# Editing a helical minibinder against a MarR family regulator

The starting design is an 85-residue minibinder that rests two helices against a MarR family EPS-associated transcriptional regulator from Burkholderiales.

Target sequence: MNDHPAHPAPADTEASPAAQLELLRLLEQHPEYSQRQLAVALGLSLGKTHYLLKAVLGKGWVKAKNFRRSDHKLGYLYVLTPQGVRQRLQLTQAFLLRKEREYEMLKSQIVSLREELAAQTKAQA

Starting binder sequence: MSEEELIEILIELYKKKVRVLGLIKKNYVDDLEKIISDYKTNKDVTDAEFKQQLNNANEDFIVNYDLQKVIYELEVQEATDAYLA

Predicted structure:
Amino acid sequence: MNDHPAHPAPADTEASPAAQLELLRLLEQHPEYSQRQLAVALGLSLGKTHYLLKAVLGKGWVKAKNFRRSDHKLGYLYVLTPQGVRQRLQLTQAFLLRKEREYEMLKSQIVSLREELAAQTKAQA
Amino acid sequence: MSEEELIEILIELYKKKVRVLGLIKKNYVDDLEKIISDYKTNKDVTDAEFKQQLNNANEDFIVNYDLQKVIYELEVQEATDAYLA
């Protein structure tokens, strides 16, 4: 049977580690955010945010509960499960390791350029 | 839990889904009525702003409706898993 009509795959197909981390952190800080509020905070489209939210719900990292707001409108409250908390910590650790590697590479490049400049300045003096 | 308890849980989950989807539809209609009323009564609302507000309301409805269906499916799975454990 045919799949859904083709549409642009979300960037970071499979809910990228960076997008997953940011969503999990947002839901810990703002368990009451609407999908539109999440989209704004993530800097993503509503549709991409919806896809990401469904993914973390389907993985069992987050649970959602319906509630009635004081204005009688429907809202959702999100909570990370123990599995979701573990996943956020693992994603945080992976992010930090990647950033440490990038920092060391940049630091090494800066040292090399400064040494090159110093050598050129001395040769000209 | 017993099989009878599972059946009662599944019935209540289905009733909840129907009720919440009804509320999502009601909120959508209310949003549209407000957007149309504001456009008719507030001369500062441009045609582009009106179209954007309608589009946002439509997009919100689609994702809210689908989200509730996904939540229902997950609730059913959780109850079934607990029974079979």

Binder helix 2 makes most of the contacts. Its Asn56, Glu59 and Asp60 gather at target Arg36, and its Val63, Leu67, Val70, Ile71 and Leu74 pack along a surface that includes target Leu46, His50, Leu53, Leu57 and Tyr76. Helix 1 meets the target's strands at Asn66, Arg68, Lys73 and Leu74.

All structures and changes in binding described here are computed, and none has been checked by measurement. Each candidate is built on and compared with the baseline, the best design so far.

## Candidate 1

I24L/N27W/V63T decreases predicted affinity. In the binder, Leu24 keeps isoleucine's contact with target Leu74, and Trp27 packs on target Lys73 and Leu74, which asparagine only grazed. Binder Thr63 retains the backbone hydrogen bond to target Gln35 but no longer packs against it. A polar hydroxyl may suit this site less than valine's methyl, though the edits are not separated.

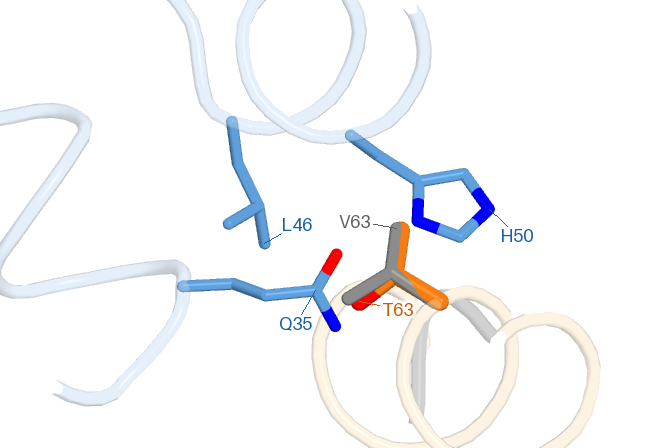
Binder edit V63T beside target Gln35, Leu46 and His50, with the old side chain in gray, the new one in orange and target residues in blue. Each close-up shows one of several predicted models, with close polar atoms joined by dashes; the description keeps to bonds found in a majority of the models.

## Candidate 2

D31M/D60N/L74K is far inferior by the score, and no reliable pose emerges. In the baseline, binder Asp31 and Asp60 form salt bridges with target Lys73 and Arg36, and binder Leu74 lies on target Leu57 and Gly58. Removing both acids and charging a nonpolar contact could each contribute.

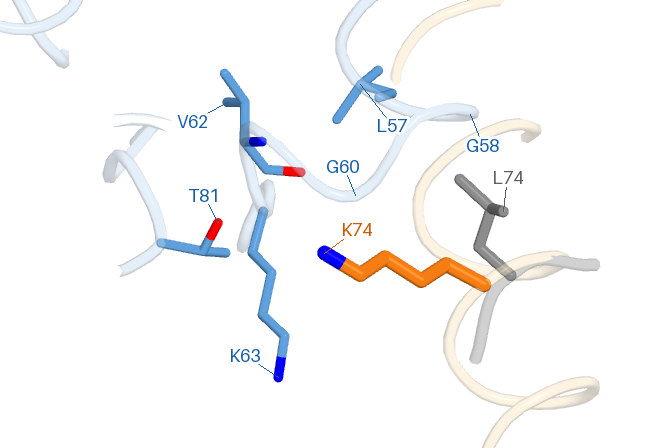
L74K, overlaid on the baseline pose, near target Leu57, Gly58 and Lys63.

## Candidate 3

With L23G/E59Q/L67V, predicted affinity falls sharply and the binder's placement becomes uncertain. Glycine removes the side chain that lay on target Arg68, and glutamine removes a charge paired with target Arg36. Valine is probably too short to replace binder Leu67 against target Gln35, Leu53 and Tyr76.

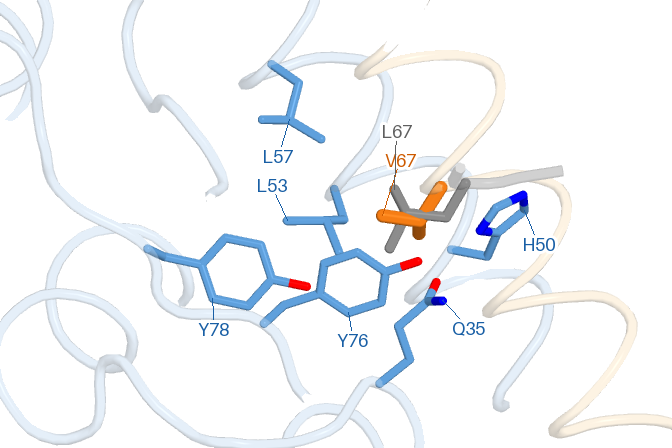
L67V, superimposed on the baseline pose, with target Gln35, Leu53 and Tyr76.

## Candidate 4

V20T/D60K/E78V scores far below the baseline and yields no trustworthy complex. Binder Val20, which packed on target Asn66 and Leu74, becomes more polar. Binder Glu78 gives up the charge that paired with target Lys63, and binder Lys60 would likely repel target Arg36, which aspartate attracted.

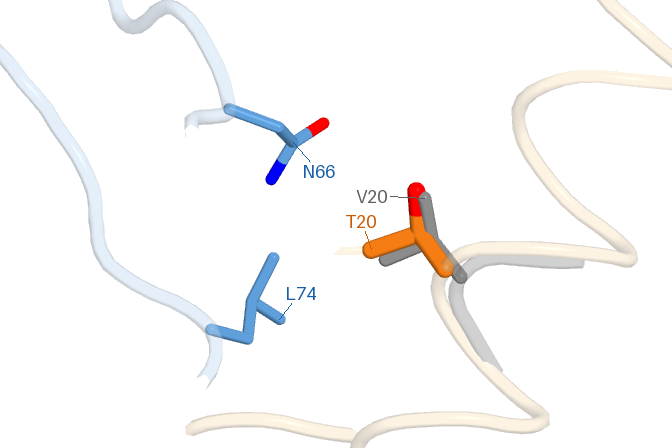
V20T, placed on the baseline pose, beside target Asn66 and Leu74.

## Candidate 5

V20A/N64D/I71E brings a large decrease in predicted affinity, with no dependable pose. Alanine shortens the binder's reach toward target Asn66 and Leu74, and aspartate replaces the amide that hydrogen-bonded to target Gln35. Binder Ile71 covered target Ala64 and Tyr76, where burying a glutamate would probably be costly.

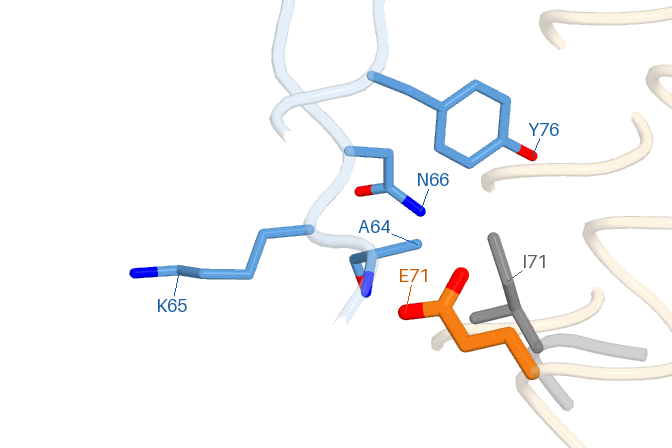
I71E near target Ala64, Asn66 and Tyr76.

## Candidate 6

I35A increases predicted affinity and becomes the baseline. Neither side chain at this helix 1 position touches the target steadily. Elsewhere, binder Leu23 gains packing on target Leu74 and binder Asn27 hydrogen-bonds to that residue's backbone, while binder Val20 loses contact with it. The benefit seems indirect, perhaps from a resettling of helix 1.

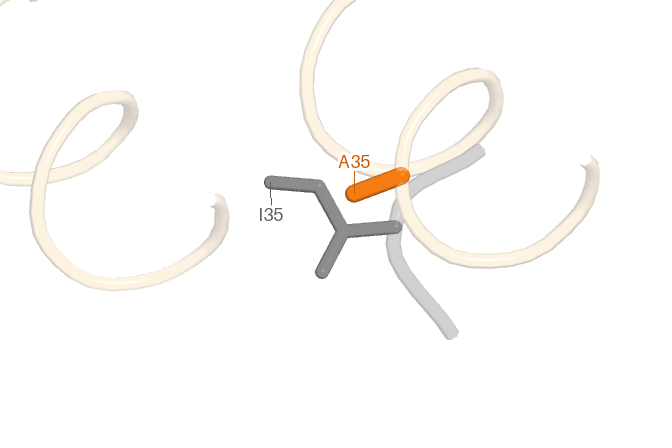
I35A, with no target residue close enough to be drawn.

## Candidate 7

V63S lowers predicted affinity steeply. Binder Ser63 keeps the backbone hydrogen bond to target Gln35 and still touches target His50, but loses valine's packing on target Gln35 and Leu46. This lone edit suggests that the site depends on nonpolar bulk, which the hydrogen bond cannot replace.

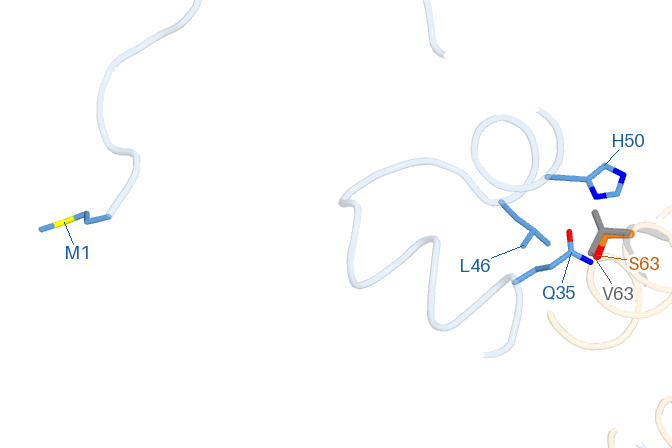
V63S with target Gln35, Leu46 and His50.

## Candidate 8

N27D/Y28R/Y65W is superior by the score and is carried forward. Like asparagine, binder Asp27 packs on target Lys73 and hydrogen-bonds to the backbone of target Leu74, and its charge may complement the lysine. Binder positions 28 and 65 make no steady target contact before or after. Binder Val20 replaces Leu23 against target Leu74. These modest shifts do not reveal which edit helps.

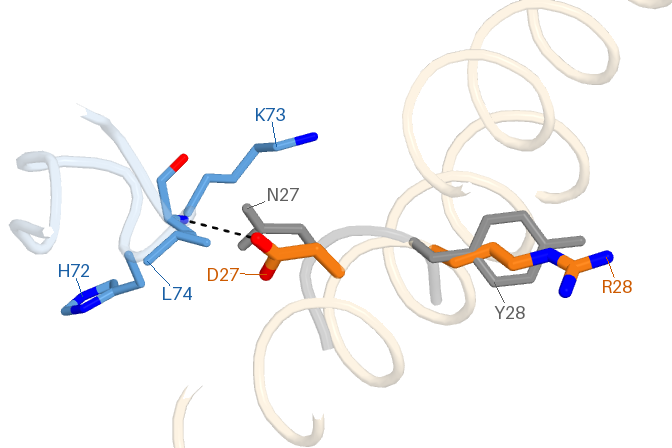
N27D and Y28R near target His72, Lys73 and Leu74.

## Candidate 9

For I24L/D27E/D31V, predicted affinity decreases greatly. Binder Leu24 still packs on target Leu74, but binder Val20 slips off it. The longer binder Glu27 only brushes target Lys73 and Leu74, losing the backbone hydrogen bond, and binder Val31 cannot keep the salt bridge to target Lys73. A looser hold by helix 1 is the likely cause.

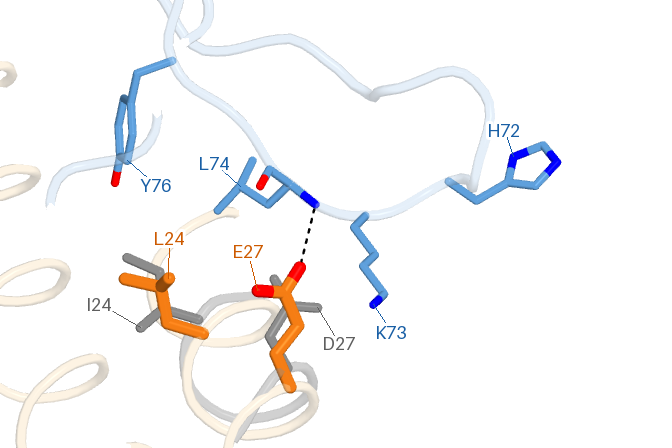
D27E and I24L beside target Lys73, Leu74 and Tyr76.

## Candidate 10

The L23A/N64Q/L74H candidate is markedly inferior by the score. Binder Ala23 no longer reaches target Arg68, and binder Gln64 trades asparagine's hydrogen bond to target Gln35 for packing on target Tyr76. Binder His74 touches target Leu57 but not Gly58. The penalty may be shared among these separate sites.

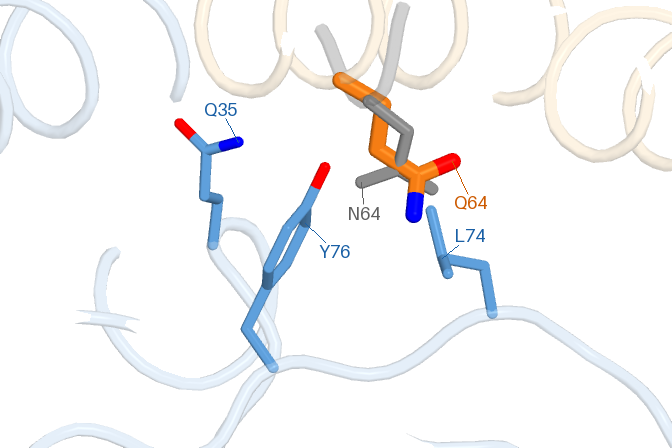
N64Q with target Gln35, Leu74 and Tyr76.

## Candidate 11

N56Q/L67T/L74V causes a steep drop in predicted affinity and leaves the pose unresolved. Glutamine lengthens the amide that hydrogen-bonded to target Arg36. Both binder leucines become shorter, β-branched residues, which favor helices less and may fall short of target Leu53, Tyr76 and Leu57.

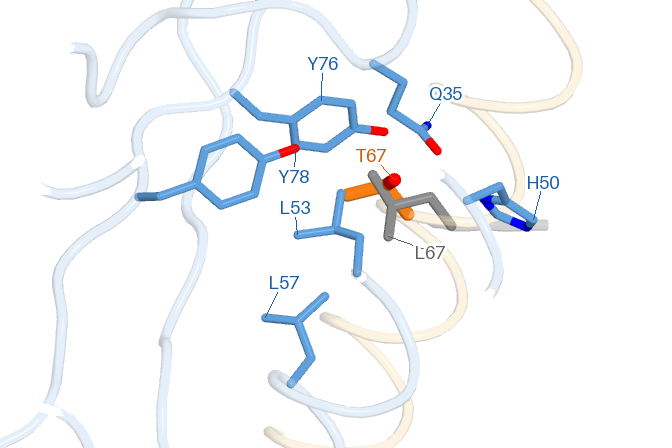
L67T, overlaid on the baseline pose, near target Gln35, Leu53 and Tyr76.

## Candidate 12

D27N/V63P/V70A is far inferior by the score, with no convincing placement on the target. Binder Asn27 was tolerated in earlier baselines, so suspicion falls more on the other edits. Proline probably distorts helix 2 where it meets target Gln35, and alanine trims the side chain that packed on target Lys54.

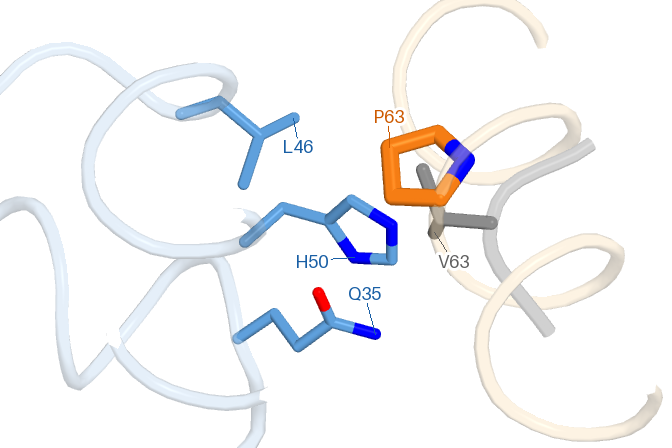
V63P beside target Gln35, Leu46 and His50.

## Candidate 13

Predicted affinity falls substantially with D27G/N56S/D66E. Binder Gly27 loses contact with target Lys73 and Leu74, and binder Ser56 merely grazes target Arg36, without asparagine's hydrogen bond. Binder Glu66 gives up aspartate's hydrogen bond to target His50 and salt bridge to target Lys54. Binder Val20 also leaves target Asn66. The losses are too widespread to blame one edit.

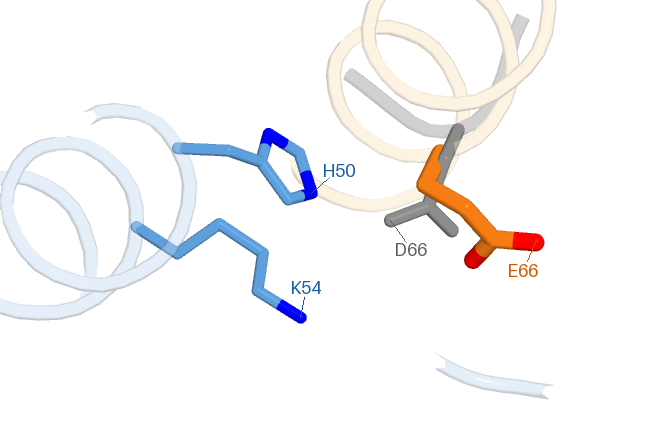
D66E with target His50 and Lys54.

## Candidate 14

L23V/D31L/E78R greatly decreases predicted affinity. Binder Val23 hardly reaches target Arg68, binder Leu31 loses the salt bridge to target Lys73, and binder Arg78 puts a positive charge near target Lys63, glutamate's former partner. Binder Val20 and Asp27 also stop packing on target Asn66 and Lys73, respectively. Poorer charge complementarity probably contributes.

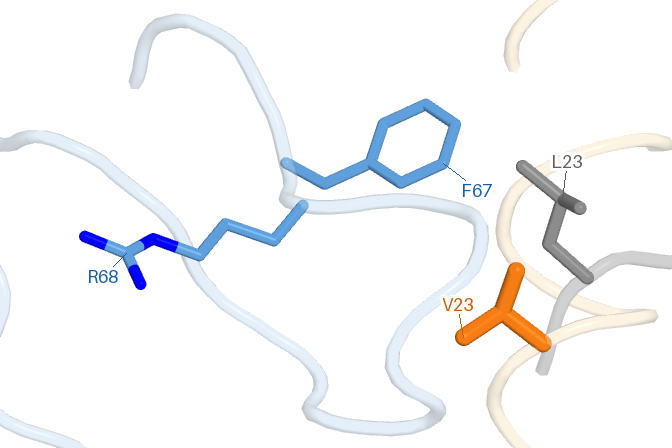
L23V near target Phe67 and Arg68.

## Candidate 15

By the score, N56W/V63H/D66E is much inferior to the baseline. Binder Trp56 still packs on target Arg36, with a backbone hydrogen bond, while binder Glu66 scarcely touches target His50 and loses target Lys54. Binder His63 keeps target Leu46 and His50, but both it and binder Leu67 lose target Gln35. As with threonine and serine, a poorer score accompanies lost packing between binder position 63 and that glutamine.

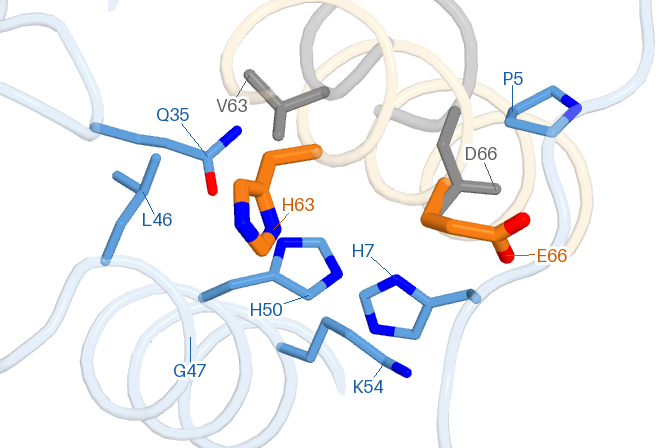
V63H and D66E with target Gln35, Leu46, His50 and Lys54.

## Candidate 16

L23V/E59N/L67Y sharply reduces predicted affinity, and no pose can be trusted. Valine shortens the contact with target Arg68, and asparagine removes a charge facing target Arg36. Tyrosine may be too bulky for the space binder Leu67 fills between target Gln35, Leu53 and Tyr76.

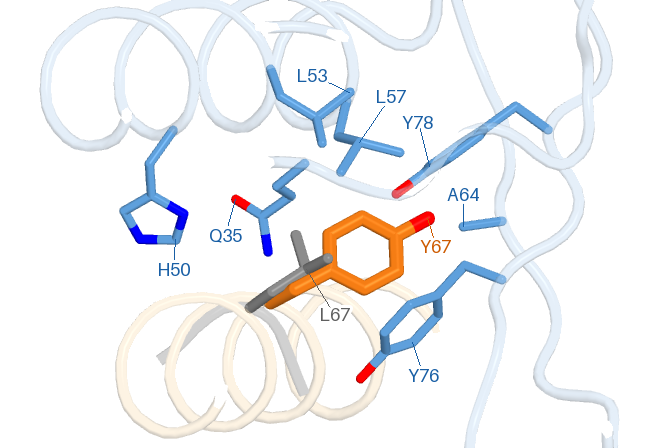
L67Y, laid onto the baseline pose, among target Gln35, Leu53 and Tyr76.

## Candidate 17

Q68E leaves predicted affinity essentially unchanged, so the baseline stays. Binder Glu68 keeps the hydrogen bond to target Tyr76 but loses the one to target Asn66, and binder Val20 stops packing on that asparagine. Those contacts appear dispensable here, or their loss is offset.

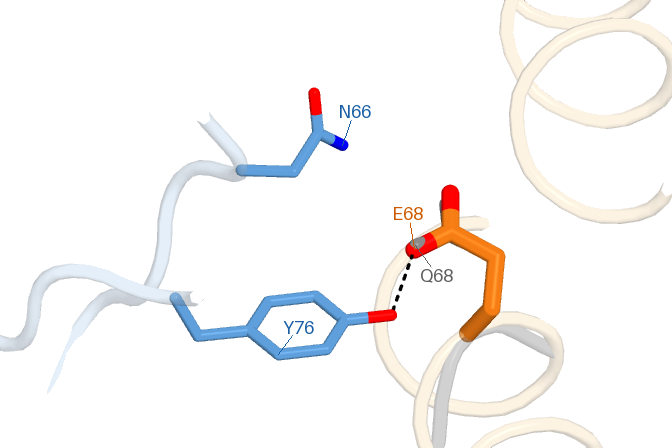
Q68E beside target Asn66 and Tyr76.

## Candidate 18

With K16Y/V70F/E73K, predicted affinity increases, and the candidate becomes the baseline. Binder Tyr16 packs on and hydrogen-bonds to target Asn66, which lysine only skimmed. Binder Phe70 keeps valine's contact with target Lys54 and extends to target Gly58, where the absent side chain leaves room for a ring. Binder position 73 remains without steady contact.

Meanwhile, binder Leu67 loses target Gln35 and binder Ile71 loses target Ala64. The aromatic contacts plausibly outweigh these losses, but no edit is tested alone.

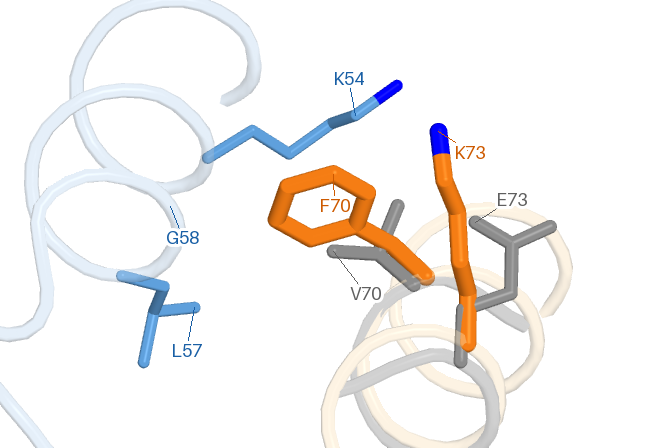
V70F and E73K with target Lys54, Leu57 and Gly58.

## Candidate 19

D66E scores about the same as the baseline and is not adopted. Binder Glu66 loses the bonds to target His50 and Lys54, only brushing the histidine, while binder Leu67 regains target Gln35. This suggests that other edits drove the declines in candidates 13 and 15, although their baseline was different.

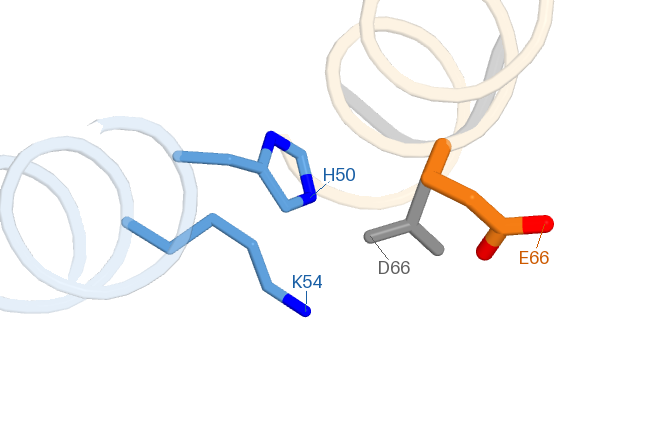
D66E near target His50 and Lys54.

## The final design and what the predictions favor

Candidate 18 is the best design overall. It carries K16Y/N27D/Y28R/I35A/Y65W/V70F/E73K, is far superior to the start by the score, and has a confidently predicted interface.

Final binder sequence: MSEEELIEILIELYKYKVRVLGLIKKDRVDDLEKAISDYKTNKDVTDAEFKQQLNNANEDFIVNWDLQKFIYKLEVQEATDAYLA

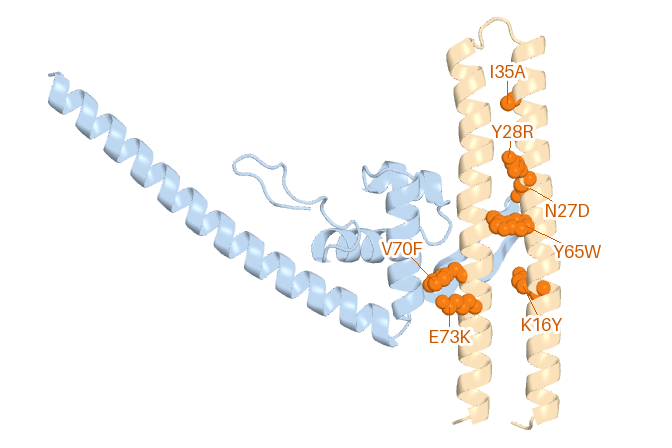
The final complex, with the target in pale blue, the binder in pale orange and side chains that differ from the start as orange spheres.

The predictions favor a nonpolar face on binder helix 2. The clearest case is binder Val63, against target Gln35, Leu46 and His50. Binder Leu67, Ile71 and Leu74 continue this face across target Leu53, Tyr76 and Leu57, and Phe70 fits over target Lys54 and Gly58. On helix 1, the favored arrangement places binder Tyr16 at target Asn66, Val20 and Ile24 on target Leu74, and Leu23 on target Arg68. A small alanine at binder position 35 helps without steady target contact.

Around this core, the predictions favor acids facing the target's basic residues: binder Asp27 and Asp31 at target Lys73, Glu59 and Asp60 at target Arg36, and Glu78 at target Lys63. Binder Asn56 and Asn64 supply short amides that hydrogen-bond to target Arg36 and Gln35. Binder positions 66 and 68 each tolerate glutamate despite losing polar contacts.

The predictions disfavor polar residues or proline at binder position 63, shortened or charged side chains on the nonpolar face, a bulky ring at binder position 67, and removal or reversal of the acidic charges. Apart from V63S, these cautions rest on combined edits, so each position's share remains uncertain.